# Editing a nanobody against a Rosistilla SseB domain protein

The target is the SseB protein N-terminal domain-containing protein from Rosistilla.

Target sequence: MDDLSSESVNLQPWLLLSDAGPACWQMQDDRIALAMFTDQAKAQQYATNAQLQNSQCLQPSPIDLVRTMAMCVEGAIEVAVLDPDQNSARRVFDLPVILKKVRDDLRAGKPLTW

Starting nanobody, numbered sequentially rather than by an antibody scheme: AVQLQASGGGFVQPGGSLRLSCAASGFTFSLATMGWFRQAPGKEREFVSAITRNGGSTYYADSVKGRFTISRDNSKNTVYLQMNSLRAEDTATYYCAATLFASTKESAYGYWGQGTQVTVSS

Predicted complex (target, then binder):
């Protein structure tokens, strides 16, 4: 239950979803990343700034988030970013690496963390 | 493991109707765009229809508009294709597919079913 590593802190990020799918962010190296947010207000501000119409903020369960990340990787979206704005993001995640860690943790009976 | 199980194909005369179903598991169905593609023997696989995550948008190839209707039931994790006024050129293997992003392009779809055969002949 208790994991003192900073990499093991249980984040419950928000996604910003529209009919076209989850919001993405273009990195400086031209990769497209899944956009994730630490709170709903940041997701809403991002939607306003990016003029995303008919979007909704959603905080998926941990298993639904893992499934969303897996679907991203199958569609060639292999990175996610936390709290992106115009030119920066708070943190970058390598989705294949996260998915491997989650699979290994589940096999060892550990809780899901990121 | 992701599974997309297409069913409902069969033999039908021209002018007839069929309803295809695709039952999905192993991913969050309510977040996915679901699509139908078809491939006739000796031809490239082509787009037929797609429906966004909550049914907010539907897309149809010009060749099927007005005859085919896509729908989904998120409580049953199932997408449907109602095919009316069938013609010989609709003969193909029909595949369901899933992606996170609204698209009519085959390359955007990462999960694929095994297909179900539809044969329209007199």
């Amino acid at each position: 239950m208790d994991d003192l590593s900073s990499e093991s802190v249980n984040l419950q990020p928000w996604l910003l979803l529209s009919d076209a799918g989850p919001a993405c962010w273009q990195m400086q190296d031209d990769r497209i990343a899944l956009a994730m947010f630490t709170d709903q207000a940041k997701a809403q501000q991002y939607a306003t700034n990016a003029q995303l119409q008919n979007s909704q903020c959603l905080q998926p369960s941990p298993i639904d988030l893992v499934r969303t990340m897996a679907m991203c990787v199958e569609g060639a979206i292999e990175v996610a970013v936390l709290d992106p704005d115009q030119n920066s993001a708070r943190r970058v995640f390598d989705l294949p690496v996260i998915l491997k860690k989650v699979r290994d943790d589940l096999r060892a009976g550990k809780p899901l963390t990121w | 493991a992701v599974q997309l199980q297409a069913s409902g194909g069969g033999f039908v005369q021209p002018g007839g109707s069929l309803r295809l179903s695709c039952a999905a598991s192993g991913f969050t169905f309510s977040l996915a765009t679901m699509g139908w593609f078809r491939q006739a023997p000796g031809k490239e696989r082509e787009f037929v229809s797609a429906i966004t995550r909550n049914g907010g948008s539907t897309y149809y190839a010009d060749s099927v508009k007005g005859r085919f209707t896509i729908s989904r039931d998120n409580s049953k994790n199932t997408v449907y294709l109602q095919m009316n006024s069938l013609r010989a050129e609709d003969t193909a293997t029909y595949y369901c597919a899933a992606t996170l992003f609204a698209s009519t392009k085959e390359s955007a779809y990462g999960y694929w079913g095994q297909g179900t055969q539809v044969t329209v002949s007199s």

Every structure here, and every gain, loss or lack of change, is computed rather than measured.

## N54L and G110S

In the binder, Asn54 of CDR2 has no stable target contact, and Gly110 of CDR3 grazes the target's helical Glu74. The modelled interface improves, and both edits are kept. The Leu54 and Arg53 backbones now hydrogen-bond to target Asp19, while Ser110 rests against Glu74. Either site could account for the gain.

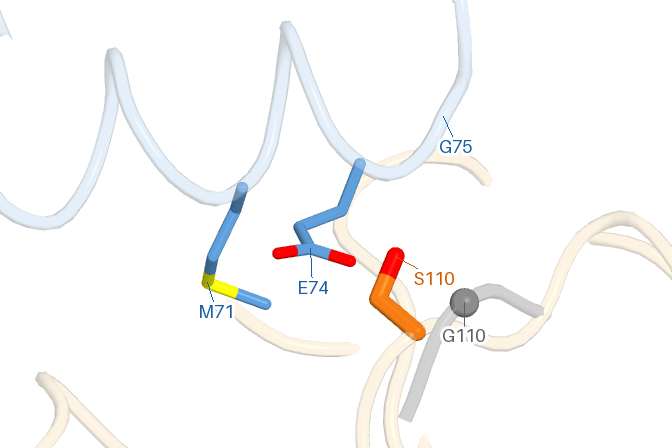
G110S beside target Met71, Glu74 and Gly75, with the old residue gray, the new one orange and the target's residues blue. These views use one predicted model apiece and draw its polar contacts as dashes; the discussion ignores those that don't recur across predictions.

## L54G and S110D

The same positions change again: Leu54, bonded through its backbone to target Asp19, and Ser110, against target Glu74. This design ranks far lower than the best design so far and has no reliable binding pose. Aspartate may be repelled by Glu74, and glycine may loosen CDR2.

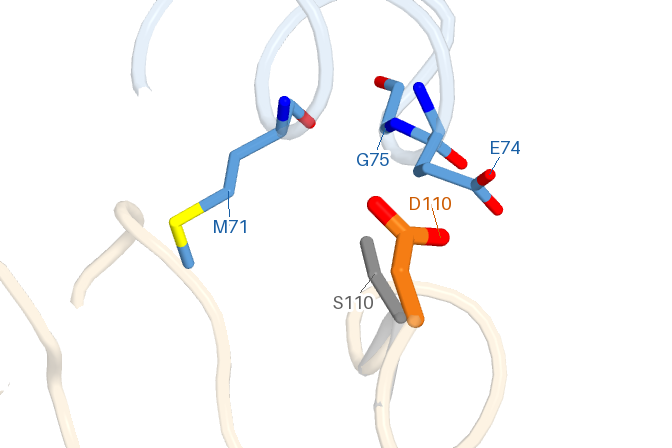
S110D overlaid on the earlier pose, near target Met71, Glu74 and Gly75.

## L54V and F101W

Leu54, beside target Asp19, becomes valine, and CDR3's Phe101, which lies against target Pro22, Cys24 and Ile77, becomes tryptophan. The calculation disfavors the pair and leaves the binder's placement uncertain. The indole may be too large for that hydrophobic patch, or branching near the backbone may strain CDR2.

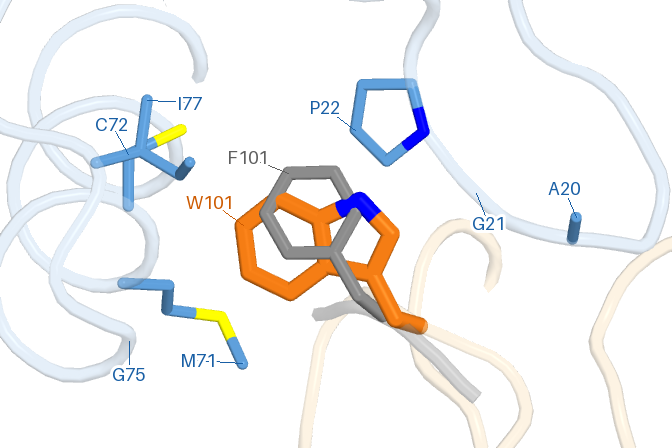
F101W among target Pro22, Met71, Cys72 and Ile77.

## T33S and A108K

Neither Thr33 in CDR1 nor Ala108 in CDR3 touches the target consistently. Together the edits are predicted to be beneficial, and they carry forward. Ser33 brushes target Ala20, while Lys108 finds no lasting partner. Binder Leu54 and Gly55 gain contacts with target Asp19, and Phe101 with target Gly21, although Ala102 lets go of Ala20. The benefit may therefore be indirect, through resettling around this target loop.

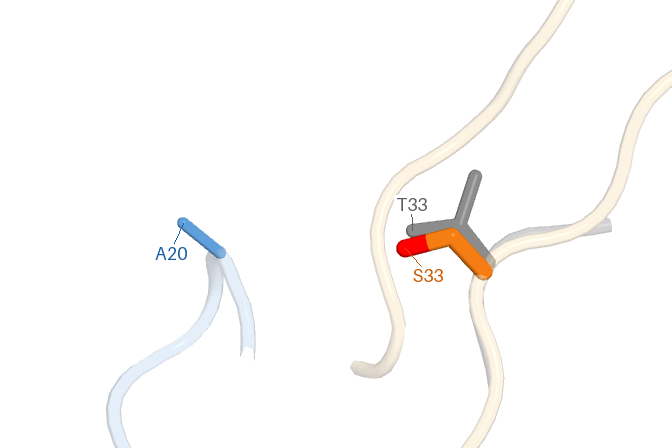
T33S next to target Ala20.

## R53F and S110L

Arg53 in CDR2 lies along target Leu17 and Asp19 and hydrogen-bonds to the backbone of Ser18 and Asp19; binder Ser110 meets target Glu74. Predicted affinity falls sharply, and no credible pose emerges. Both replacements remove side-chain hydrogen bonding, which probably suits these polar surroundings poorly.

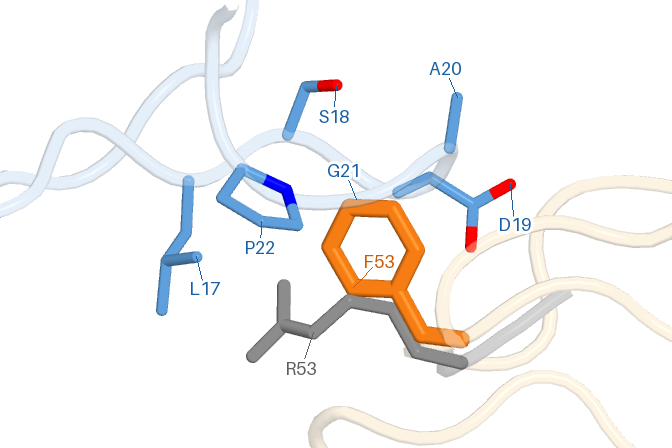
R53F superimposed on the earlier pose, along target Leu17 to Pro22.

## K108G and S110D

In CDR3, Lys108 has no persistent partner, whereas Ser110 touches target Glu74. The design is strongly disfavored, and its pose is unresolved. S110D has now accompanied two large losses, which suggests repulsion from Glu74, though each time a new glycine could also be responsible.

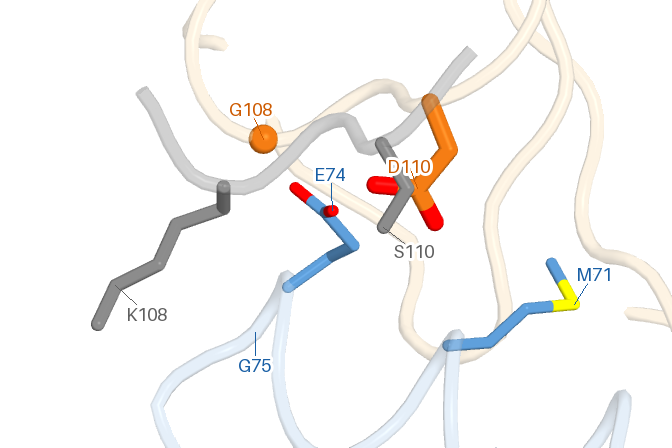
S110D and K108G with target Met71, Glu74 and Gly75.

## R53N and S57H

Binder Arg53 spans target Leu17 to Asp19, and Ser57, also in CDR2, makes a backbone hydrogen bond to Asp19. The pair is predicted to be roughly neutral and is not kept. Asn53 bonds to the backbone of target Gly21, and His57 leans on Asp19. Binder Thr52 switches to the Asp19 backbone, while Leu54 loses its bond to Asp19 and touches target Gln56. The new contacts seem to offset those lost.

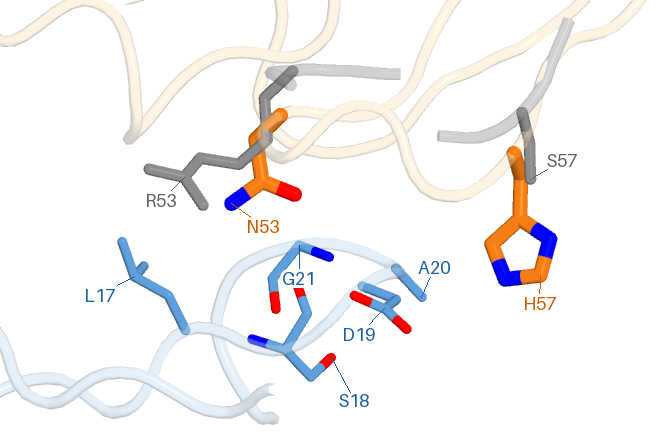
R53N and S57H beside target Leu17 to Gly21.

## T28R and T52R

Both binder threonines hydrogen-bond to target aspartates: Thr28 in CDR1 to Asp64, and Thr52 in CDR2 to Asp19. With arginines, the modelled interface deteriorates badly, leaving no dependable pose. The charges are complementary, but such long side chains may not fit where threonine already reaches its partner.

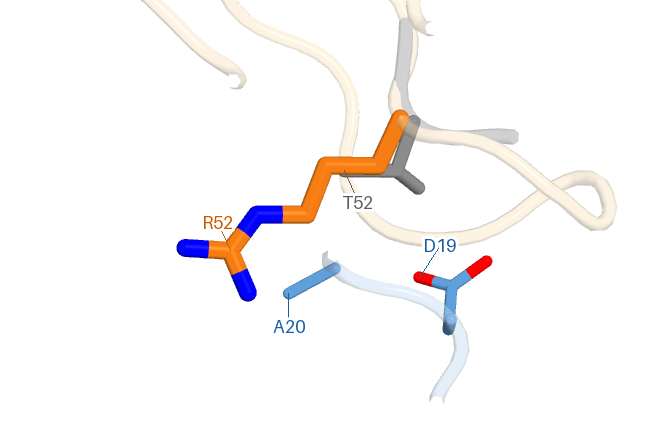
T52R placed on the earlier pose, by target Asp19 and Ala20.

## T28N and L54Y

Binder Thr28 bonds to target Asp64, and Leu54 both touches and hydrogen-bonds to target Asp19. This design ranks far lower, and its contacts cannot be trusted. Asparagine may miss threonine's bonding geometry, or tyrosine may crowd the target loop.

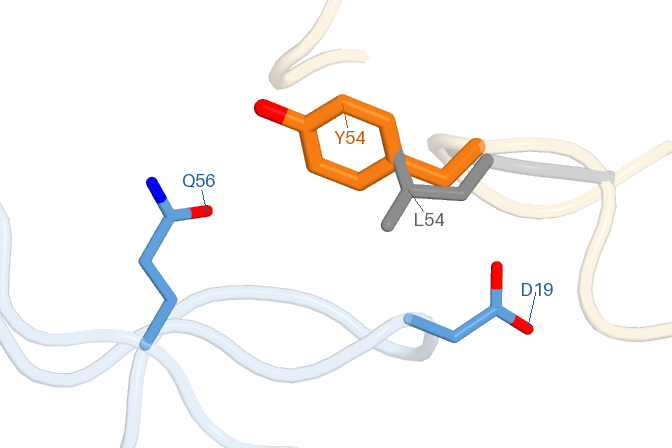
L54Y overlaid on the earlier pose, with target Asp19 and Gln56.

## R53K and L54Y

These CDR2 neighbours both hold target Asp19, with Arg53 also reaching target Leu17 and Ser18. The edits are predicted to be highly deleterious, and the binder finds no convincing placement. Lysine keeps the charge but lacks arginine's bonding geometry. Since Arg53 was replaceable in the design with Asn53, the recurring tyrosine is a plausible, unproven cause.

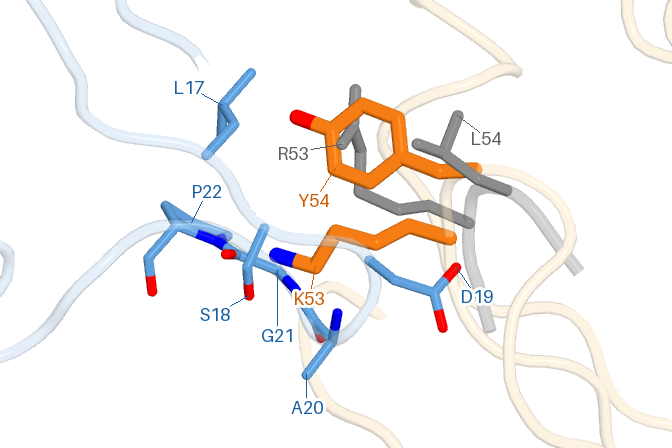
R53K and L54Y on the earlier pose, along target Leu17 to Pro22.

## L31D and L100R

Leu31 in CDR1 touches target Leu17, and Leu100 in CDR3 nestles among target Pro22, Thr68, Met71 and Cys72. Predicted affinity falls steeply. There is no reliable pose to inspect, but burying charges against these largely nonpolar surfaces is likely to be costly.

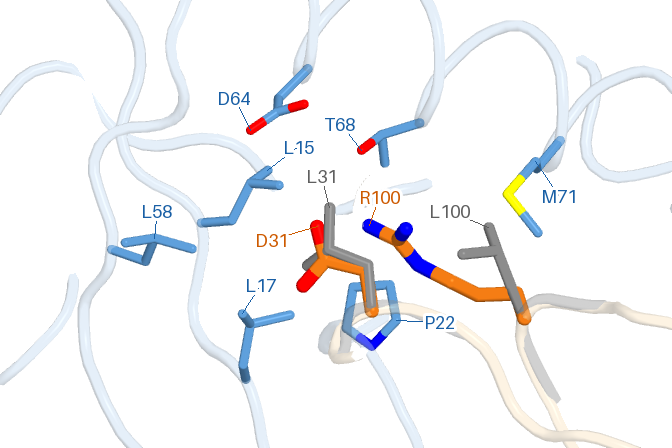
L100R and L31D on the earlier pose, with target Leu17, Pro22, Leu58, Thr68 and Met71.

## T52Q and L54H

Binder Thr52 and Leu54 each sit against target Asp19 and hydrogen-bond to it. The calculation strongly disfavors the replacements and settles on no clear pose. Both can form hydrogen bonds, so the trouble may lie in their shape around Asp19.

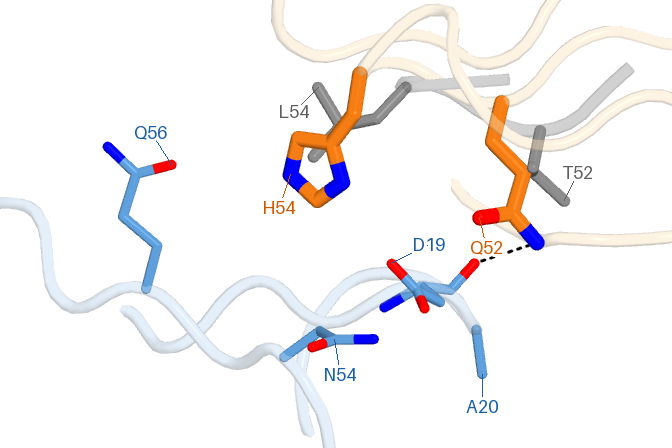
L54H and T52Q near the target's Asp19, Ala20, Asn54 and Gln56.

## A32L and E106A

Ala32 in CDR1 only just reaches target Met71, and Glu106 in CDR3 has no stable contact. The modelled interface improves greatly, making this the best design so far. Leu32 now presses against Met71, binder Phe27 gains contact with target Asp64 and Met71, and Arg53 recovers its starting hydrogen bond to target Gln56. Leucine plausibly fills space beside the methionine, although removing a negative charge may also help at this acidic site.

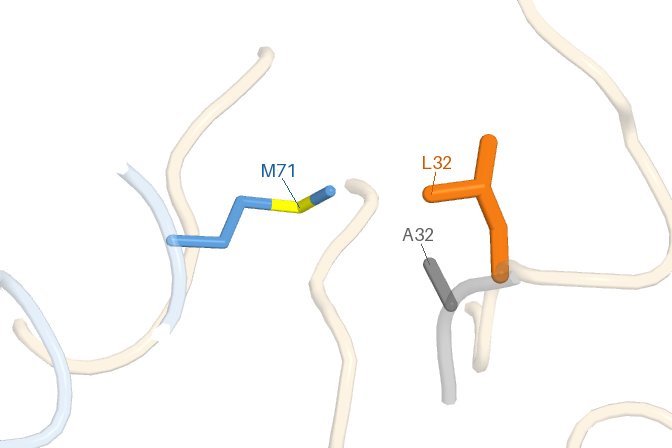
A32L beside target Met71.

## F27W and F101N

Binder Phe27 lies on the target's helical Asp64, Arg67 and Met71, while Phe101 covers target Ala20, Gly21, Pro22 and Ile77. The design ranks much lower, without a trustworthy pose. Asparagine probably forfeits the ring's hydrophobic contact, and tryptophan may be too bulky against the helix.

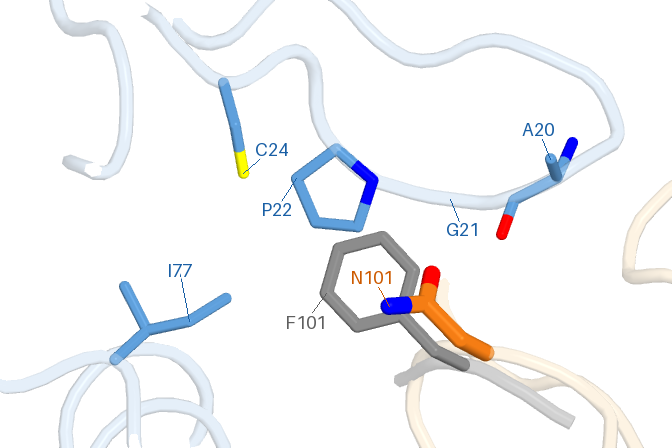
F101N with target Ala20, Gly21, Pro22, Cys24 and Ile77.

## F101L and Y109L

In CDR3, Phe101 bridges the target's Ala20 to Pro22 loop and Ile77, and Tyr109 skims target Glu74. Two leucines are predicted to be very deleterious, and the binding mode becomes uncertain. Hydrophobicity alone may not replace phenylalanine's flat shape, though Tyr109 could also be supporting CDR3.

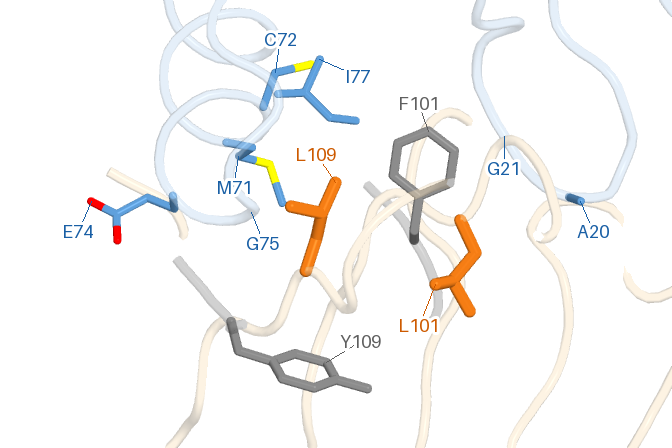
F101L and Y109L near target Ala20, Met71, Glu74 and Ile77.

## L54R and Y109N

Binder Leu54 rests on target Asp19 and bonds to it, while Tyr109 has only a glancing contact with target Glu74. The modelled interface deteriorates markedly. Arg54 keeps the backbone bond but not leucine's packing, and Asn109 makes no steady contact. Binder Val2, Leu100 and Phe101 lose target Arg67, Cys72 and Ala20, respectively, suggesting a disturbance well beyond the edited sites.

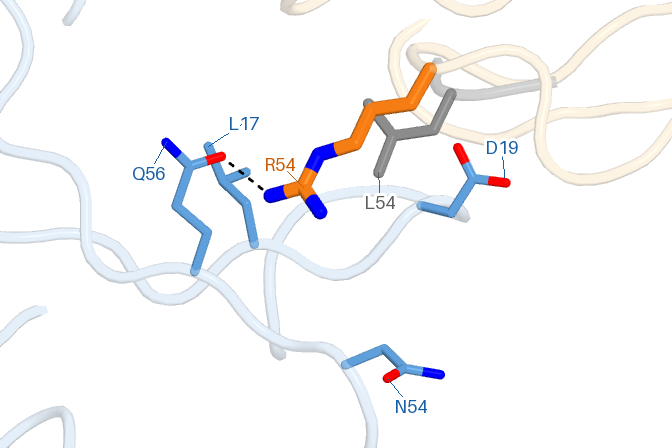
L54R with the target's Leu17, Asp19, Asn54 and Gln56.

## T28Y and T99M

Binder Thr28 bonds to target Asp64 through both backbone and side chain, and Thr99 in CDR3 lightly touches target Met71. Predicted affinity falls a long way. Met99 gains contact with target Met71 and Glu74, and binder Leu31 with target Thr68, but Tyr28 abandons Asp64 and merely grazes target Leu58. Binder Val2, Phe27 and Arg53 also lose target Arg67, Asp64 and Gln56, respectively. The added packing apparently cannot make up for these losses.

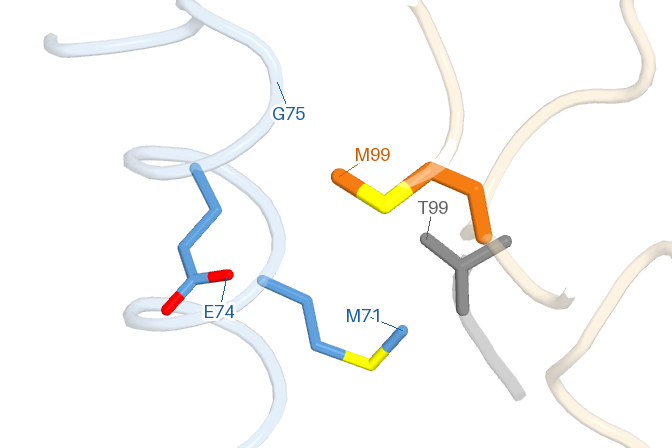
T99M beside target Met71, Glu74 and Gly75.

## The final design

The overall best design arises with A32L and E106A and also carries T33S, N54L, A108K and G110S. It ranks far higher than the start, and its interface is predicted with moderate confidence.

Final sequence: AVQLQASGGGFVQPGGSLRLSCAASGFTFSLLSMGWFRQAPGKEREFVSAITRLGGSTYYADSVKGRFTISRDNSKNTVYLQMNSLRAEDTATYYCAATLFASTKASKYSYWGQGTQVTVSS

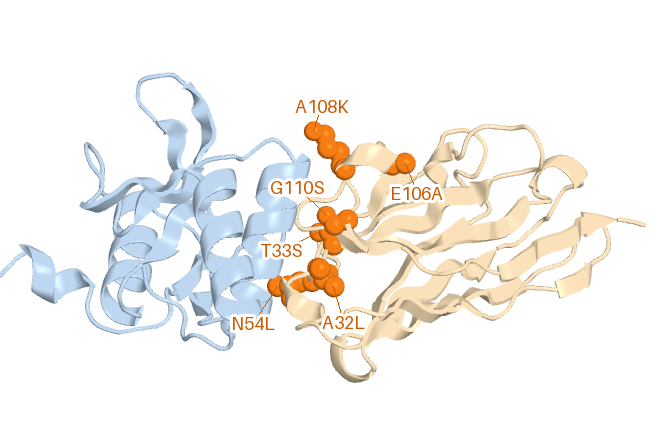
The final complex, with the target pale blue, the binder pale orange and the side chains that differ from the start as orange spheres.

## What this target wants from a binder

Because the edits come in pairs, preferences at single positions are inferences. The predictions favor a hydrophobic centre, with binder Phe27, Leu32, Leu100 and Tyr111 around target Met71, and Leu31 against target Leu17 and Leu58. Binder Phe101 covers target Pro22 and Ile77, and designs with larger, smaller or polar replacements all rank lower.

Around that centre, they favor small hydroxyl side chains facing the target's acids: Thr28 at Asp64, Thr52 at Asp19 and Ser110 at Glu74. The binder backbone from Arg53 to Gly56 also holds Asp19, with leucine at position 54 in the highest-ranking designs. Position 53 appears to suit arginine, or asparagine alongside His57.

The calculations argue against charges in the hydrophobic centre, an acid beside target Glu74, and long or bulky replacements for binder Thr28 and Thr52, even when the charge looks complementary.